Nanobody replacements against the antiterminator Rof

The target is the transcriptional antiterminator Rof from Oceanospirillales.

Target sequence: MPDADPFILDCDLHDYLEIACLFHYRVRLILTDQAPVEGVARTTLTESGSREWLRLDIGSEHRDIELHRLKQLEVLTPNARFREVRFR

Starting nanobody, numbered sequentially along the chain: QVQLQESGGGLVQAGGSLRLSCVASGRSLENSFDVWFRQAPGKERKFVAAIIGSWTEYAESVKGRFTISRDNAKNTVHLQMNSLKPEDTAVYYCHSRDRSTREKYWGKGTQVTVSS

Structure prediction before any mutation:
Amino acid sequence: MPDADPFILDCDLHDYLEIACLFHYRVRLILTDQAPVEGVARTTLTESGSREWLRLDIGSEHRDIELHRLKQLEVLTPNARFREVRFR
Amino acid sequence: QVQLQESGGGLVQAGGSLRLSCVASGRSLENSFDVWFRQAPGKERKFVAAIIGSWTEYAESVKGRFTISRDNAKNTVHLQMNSLKPEDTAVYYCHSRDRSTREKYWGKGTQVTVSS
């Protein structure tokens, strides 16, 4: 369950990704089969409606993380609307 | 087929008001994550306001001046823009994400021009 501000009670898990992207939160992603990744949430991307990705900015580069690999997102930006979301 | 249609843009003097509307067809906006973005010439598209259910949020530059709302009976998202400034001049885009299918939809945009 997300650890979120009670004013965001209507949000589902995917909504938190969109919020992170809207506010460019710095996040730490815990992945199923890779080391954790940190970066600034930029946007979500959908391929043909079946594969979904989160784009992170990491310094001057970006990395696209497929959502099915995402176990947890932790917000590192202070005073954010939520602190963490567990997907799996 | 899902379509979003913005309206309500135009030319207005600084200090004035406009009300933008985004009407959806082909799906209901009741279960959606809806966002207004704007893009000035030569600039990146920027967040203005968002609504999910009862949750609303605003860019700092428009807080207190703009209000986002949804009228489910008319399947429409609105952006009420008060105390307009020349820096609000942009094309305003309606964006909707279906929370069930996760598909994203964009409108074609409506021009807002604020003269000094």

All structures here are models, so every effect on binding is a prediction and none is a measurement.

Step 1 puts leucine in place of Asn31 in the binder's CDR1, and predicted binding is about the same. Neither side chain keeps a lasting contact with the target, which may be why exchanging a polar amide for a hydrocarbon matters so little. Elsewhere, binder Trp55 comes to rest against target Arg81, and the salt bridge to target Asp15 passes from binder Arg99 to Arg97. The starting design remains the reference, the best design so far and the one each replacement is made on and compared with.

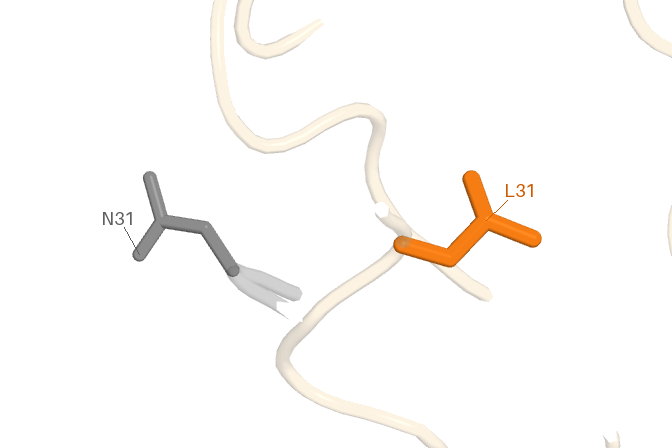
Leucine (orange) in place of Asn31 (gray), with the old binder laid onto the new pose and no target residue (blue in other close-ups) near enough to draw. Each close-up shows one of several predicted models, with close polar atoms joined by dashes; the description keeps to bonds found in a majority of the models.

Step 2 tries tyrosine in place of Lys104 in CDR3. The modelled interaction gets weaker. The lysine hydrogen bonds to both the backbone and the side chain of Thr44, on a target strand. Tyrosine bonds to target Thr44 and Glu18 but gives up the backbone bond, which suggests that a flexible amine suits this spot better than a rigid phenol. Lys104 stays.

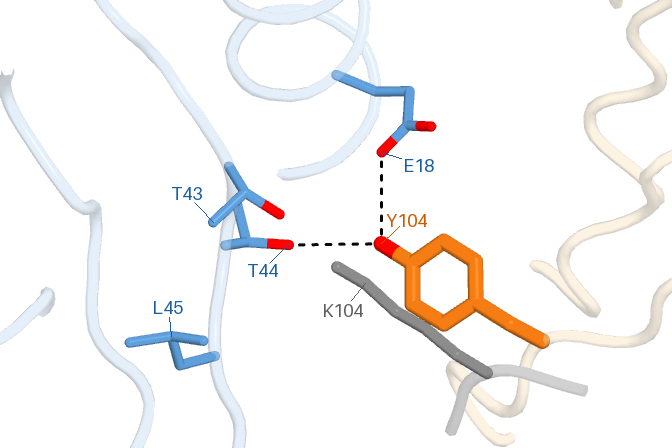
Tyrosine in place of Lys104, beside target Glu18, Thr43, Thr44 and Leu45.

In step 3, methionine in place of Ile52 in CDR2 leaves predicted binding essentially unchanged. Both side chains lie against Asp15, in a helical part of the target. Methionine is longer and more flexible but, like isoleucine, offers the carboxylate no charged partner. The reference keeps isoleucine.

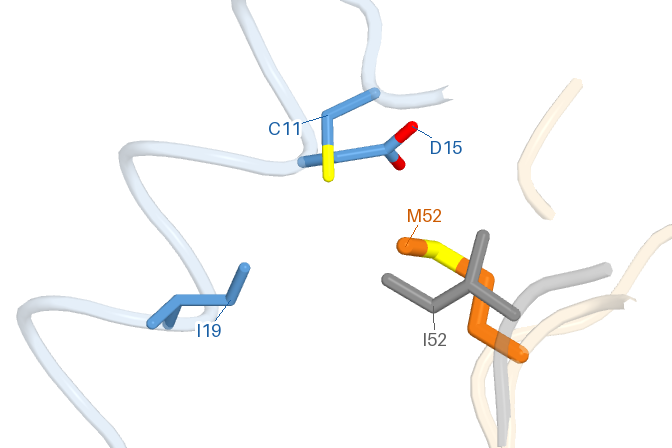
Methionine in place of Ile52, with target Cys11, Asp15 and Ile19.

Step 4, glycine in place of Glu57 in CDR2, is predicted to boost binding. The glutamate rests against target Phe23 and forms a salt bridge with target Arg81, whereas glycine only grazes them. With the side chain gone, binder Trp55 gains contact with Arg81. The extra room or backbone freedom may let the loop settle in a way that outweighs the lost salt bridge, although the same Trp55 contact appears in step 1 without benefit. Gly57 becomes part of the reference.

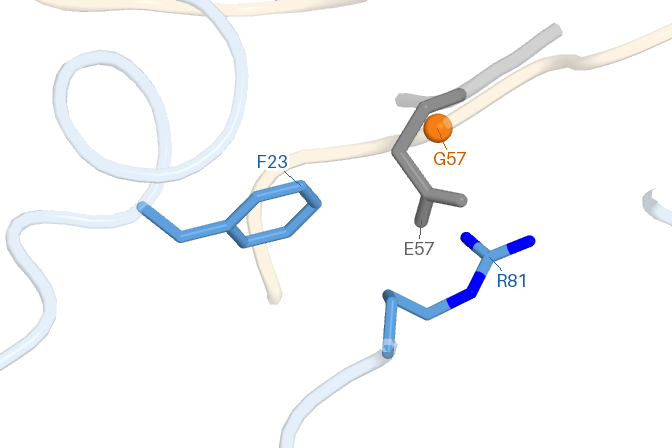
Glycine in place of Glu57, near target Phe23 and Arg81.

Step 5 places lysine in place of Val35 in CDR1, and the modelled interaction holds about level. Valine touches Leu22 on the target helix. Lysine preserves that contact and also reaches target Glu18 to form a salt bridge. The new pairing may only repay the cost of drawing a charged group out of water. Val35 is retained.

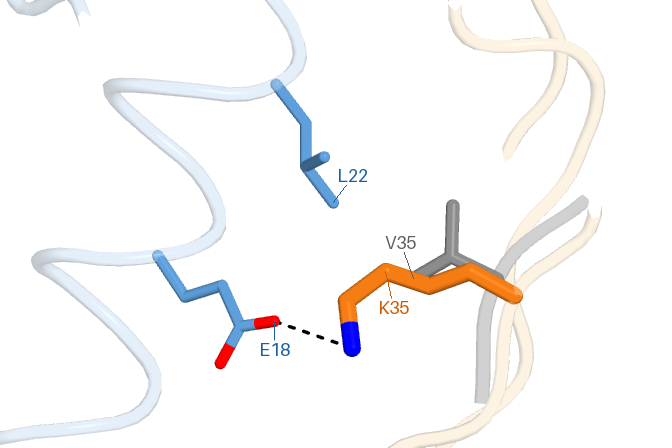
Lysine in place of Val35, with target Glu18 and Leu22.

With tryptophan in place of Arg99 in CDR3, step 6 makes predicted binding much weaker. In the reference, the arginine lies along target Cys11 and pairs its charge with target Asp15. The variant cannot be placed reliably on the target, so its contacts are unknown. A bulky, neutral indole is plausibly a poor substitute for a cation on this acidic stretch, and the replacement is dropped.

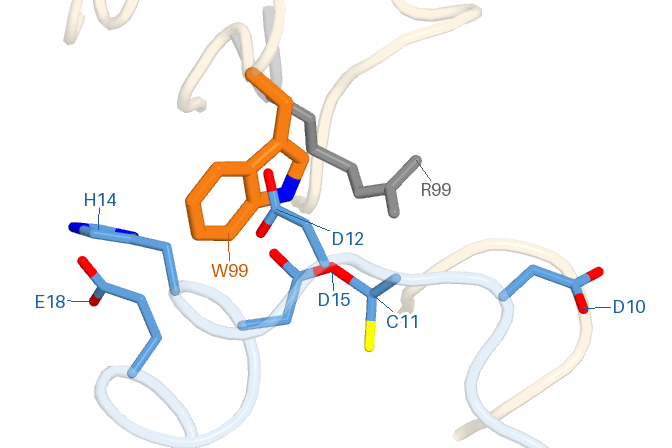
Tryptophan in place of Arg99, with the variant laid onto the earlier design's pose near target Asp10, Cys11, Asp12, His14, Asp15 and Glu18.

Step 7 tests tyrosine in place of Thr56 in CDR2. Predicted binding hardly moves. This position hydrogen bonds to target Arg81 through its own backbone, before and after the replacement. A main-chain bond needs no particular side chain, which probably explains the tolerance for a large ring. The reference keeps Thr56.

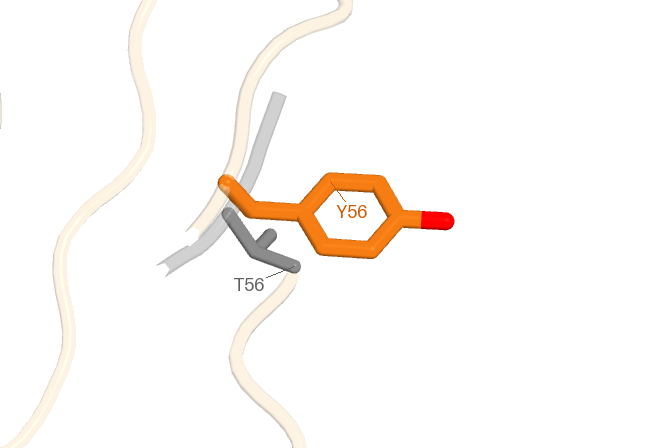
Tyrosine in place of Thr56, with no target residue close enough to draw.

Step 8 brings glutamine in place of Arg97 in CDR3, and the modelled interaction gets stronger. The arginine lies against target His14 and Glu18, with a hydrogen bond to the first and a salt bridge to the second. Glutamine lets go of His14 but stays against Glu18 and hydrogen bonds to it. A shorter, neutral amide may fit more easily here, and may ease the crowding of positive charge among binder Arg99, Arg102 and Lys104. Gln97 joins Gly57 in the reference.

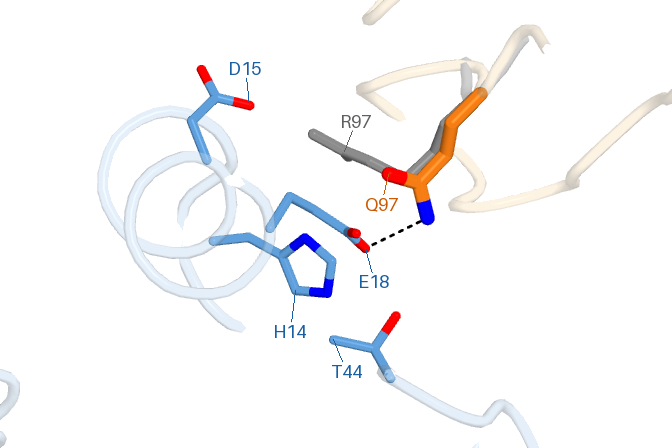
Glutamine in place of Arg97, among target His14, Asp15, Glu18 and Thr44.

For step 9, leucine in place of Ile52 in CDR2 makes no appreciable difference to predicted binding. In the current reference, isoleucine touches target Asp15 and Ile19, while leucine touches only Asp15. The nonpolar contact with Ile19 therefore seems to contribute little from this position. Leucine is not carried forward.

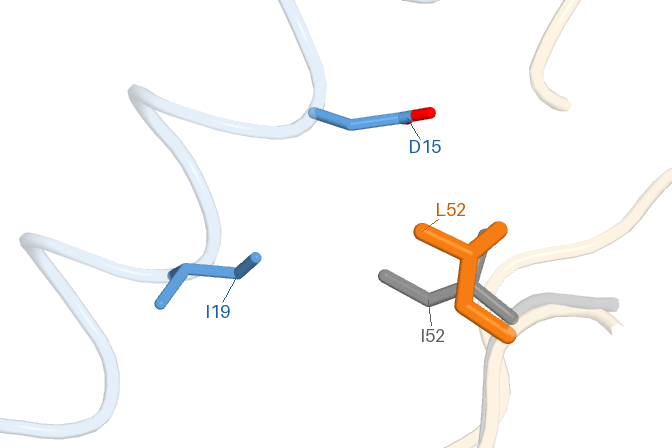
Leucine in place of Ile52, next to target Asp15 and Ile19.

Step 10 puts lysine in place of Ile52 at the same binder position. Predicted binding is stronger. Lysine also loses the contact with target Ile19, but it lies against target Asp15 and adds a salt bridge to it. Matching the carboxylate with a positive charge is a plausible source of the gain, since isoleucine, methionine and leucine cannot do so. The reference now carries Lys52, Gly57 and Gln97.

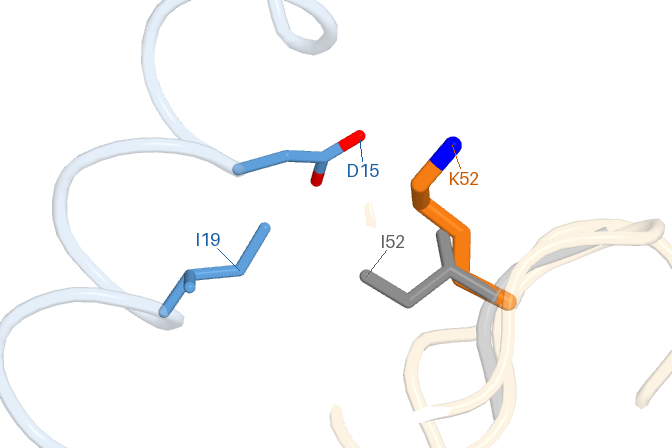
Lysine in place of Ile52, next to target Asp15 and Ile19.

In step 11, with tryptophan in place of Tyr58 in CDR2, the modelled interaction is about as strong as before. Tyrosine only brushes target Phe23, and tryptophan makes similarly faint contact with Phe23 and Arg81. The position seems too peripheral for a larger ring to bury useful surface. Tyr58 remains.

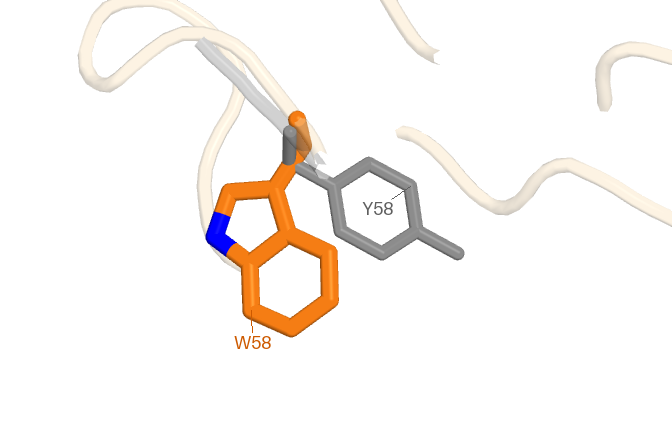
Tryptophan in place of Tyr58, with no target residue within drawing distance.

Step 12, asparagine in place of Arg102 in CDR3, is predicted to diminish binding sharply. The arginine ties several parts of the target together: it hydrogen bonds to the Leu9 backbone and to His14, rests against His14 and Glu52, and forms a salt bridge with Glu52. The asparagine variant yields no trustworthy arrangement of the complex. Its short, neutral side chain probably lacks both the reach and the charge for this site, and the reference keeps Arg102.

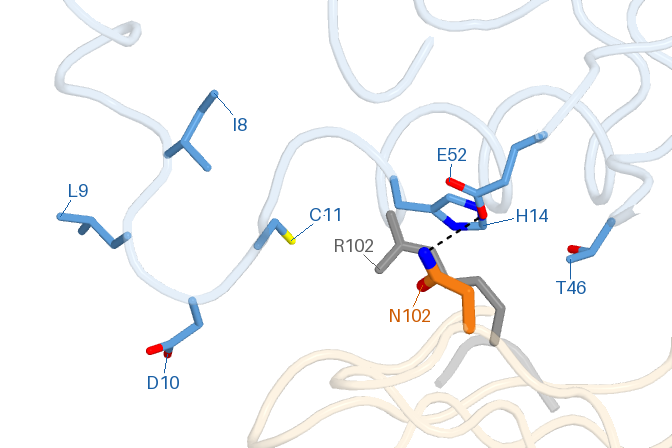
Asparagine in place of Arg102, with target residues including Leu9, His14, Thr46 and Glu52.

Step 13 tries tyrosine in place of Gln97 in CDR3, and the modelled interaction gets much weaker. Tyrosine sits against target His14 and Glu18 and hydrogen bonds to His14, but glutamine's hydrogen bond to Glu18 is gone. That loss, along with the difficulty of housing a rigid ring, may be responsible, though the contacts alone do not explain so large a drop. Gln97 stays.

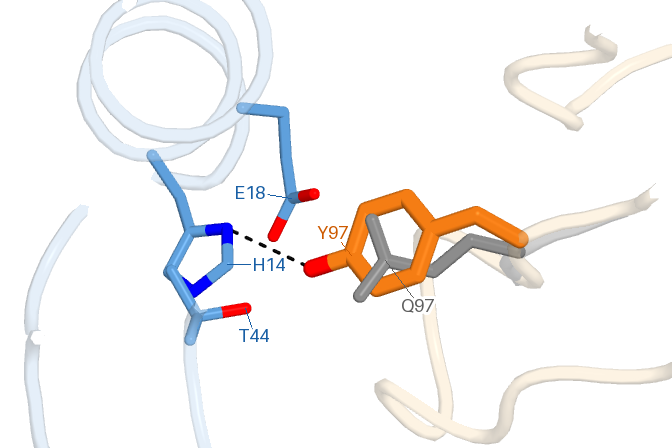
Tyrosine in place of Gln97, beside target His14, Glu18 and Thr44.

With threonine in place of Gln97 in step 14, predicted binding is weaker. Glutamine reaches target Glu18, while the shorter threonine holds no consistent contact with the target. Binder Lys104 also changes partners, gaining a salt bridge to Glu18 and losing its bond to the backbone of target Thr44, the same bond lost in step 2. Position 97 appears to need enough length to engage Glu18 itself. The reference is unchanged.

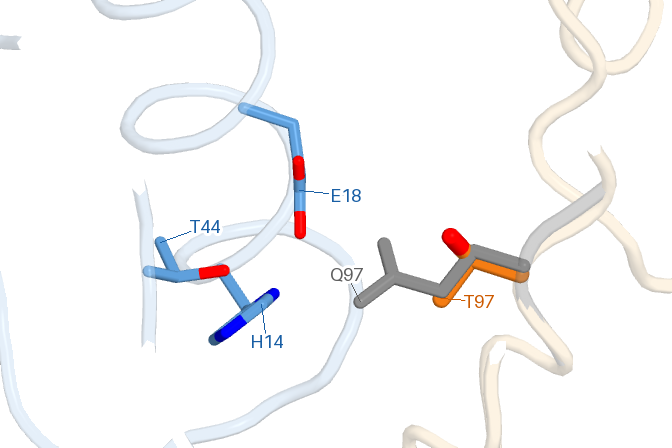
Threonine in place of Gln97, beside target His14, Glu18 and Thr44.

Step 15 introduces tyrosine in place of Phe33 in CDR1 and is predicted to diminish binding greatly. The phenylalanine sits at the centre of the interface, against Asp15, Glu18, Ile19 and Leu22 of the target helix. Tyrosine adds only a hydroxyl, yet the model no longer settles on a dependable complex. One reading is that the site is too snug for the extra atom, or would bury it without a hydrogen-bond partner. Phe33 is kept.

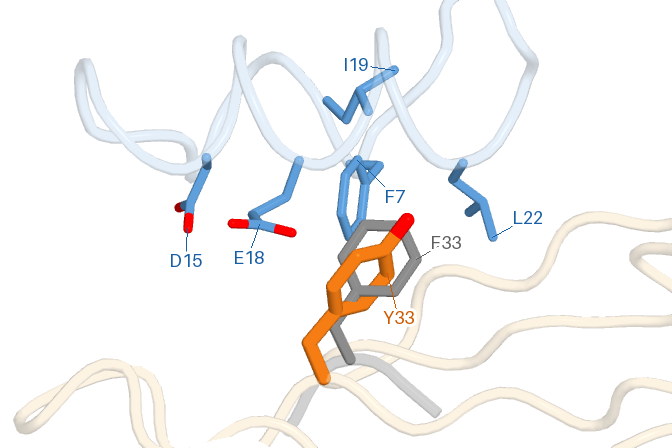
Tyrosine in place of Phe33, with target Phe7, Asp15, Glu18, Ile19 and Leu22.

Step 16 tests tyrosine in place of Arg99 in CDR3. Predicted binding is far weaker. In this reference the arginine touches target Cys11 and forms salt bridges with Asp12 and Asp15, whereas tyrosine finds no stable partner. The losses spread: binder Glu44 loses its salt bridge to target Arg42, binder Gln97 no longer rests against target Glu18, and binder Arg102 loses its bond to the target's Leu9 backbone. Together with step 6, this suggests that Arg99 helps set the position of the whole nanobody, and it stays in the reference.

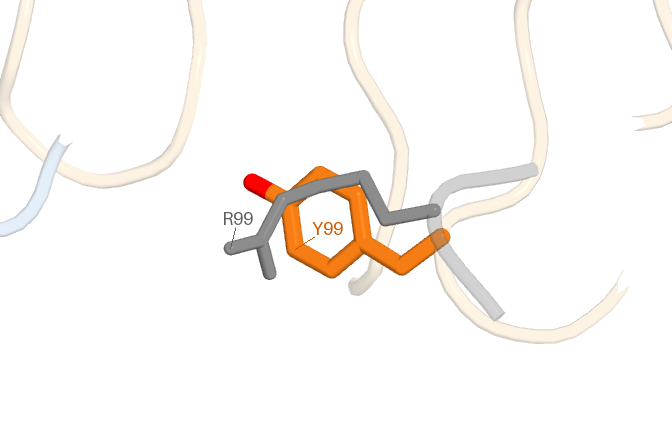
Tyrosine in place of Arg99, with the old binder laid onto the new pose and no target residue near enough to draw.

In step 17, valine in place of Lys52 in CDR2 leaves the modelled interaction about the same. Valine gives up the salt bridge to target Asp15 and scarcely reaches that residue, and binder Gln97 loses its close fit against target Glu18. The contacts do not explain why these losses cost so little, and the result cautions against crediting the gain in step 10 to the salt bridge alone. The reference keeps Lys52.

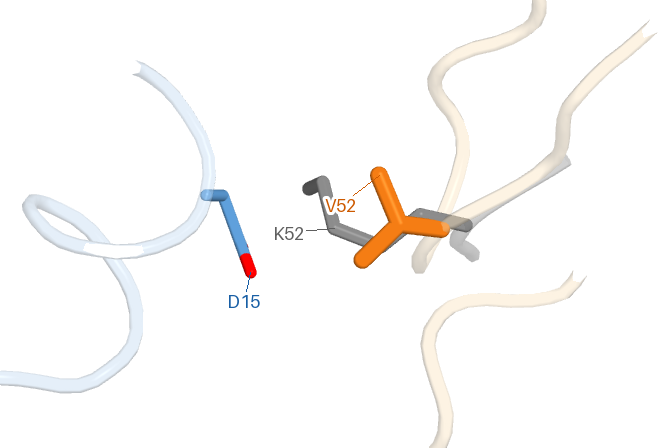
Valine in place of Lys52, near target Asp15.

The best design overall has lysine in place of Ile52, glycine in place of Glu57 and glutamine in place of Arg97. Its predicted binding is much stronger than that of the starting design, and its interface is modelled with confidence.

Final sequence: QVQLQESGGGLVQAGGSLRLSCVASGRSLENSFDVWFRQAPGKERKFVAAIKGSWTGYAESVKGRFTISRDNAKNTVHLQMNSLKPEDTAVYYCHSQDRSTREKYWGKGTQVTVSS

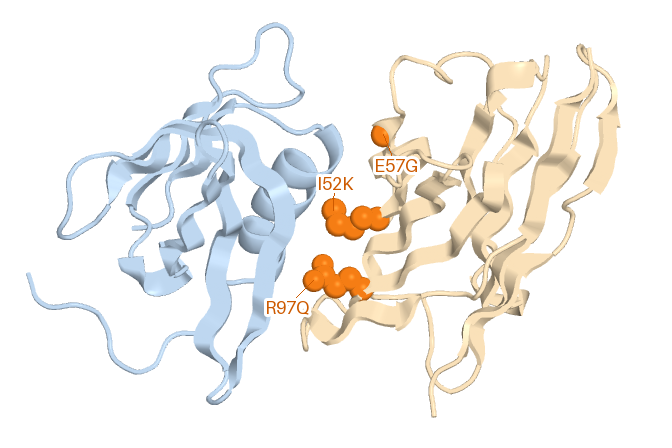
The whole final complex, with the target in pale blue, the binder in pale orange and the side chains that differ from the start as orange spheres.

Against this target, the predictions favor a nonpolar core on the helix, bordered by long polar side chains. Binder Phe33 covers the target from Asp15 to Leu22, with binder Val35, Phe37 and Phe47 around target Leu22 and binder Trp55 against target Ile19, Phe23 and Arg81. In CDR3 they favor arginine at 99 for target Asp12 and Asp15, arginine at 102 for target Leu9, His14 and Glu52, and lysine at 104 for target Thr44. Binder position 97 does best with glutamine, a neutral donor of medium length that reaches target Glu18, and position 57 does better with glycine than with glutamate. Lysine is favored over isoleucine at binder position 52, though valine does about as well.

The predictions argue against adding a hydroxyl to binder Phe33, putting aromatic rings at 97, 99 or 104, and using short side chains at 97 or 102. The replacements tried at binder positions 31, 56 and 58 bring no benefit. Salt bridges alone are a poor guide, since the one added at 35 changes little, while predicted binding gets stronger with replacements that remove them at 57 and 97.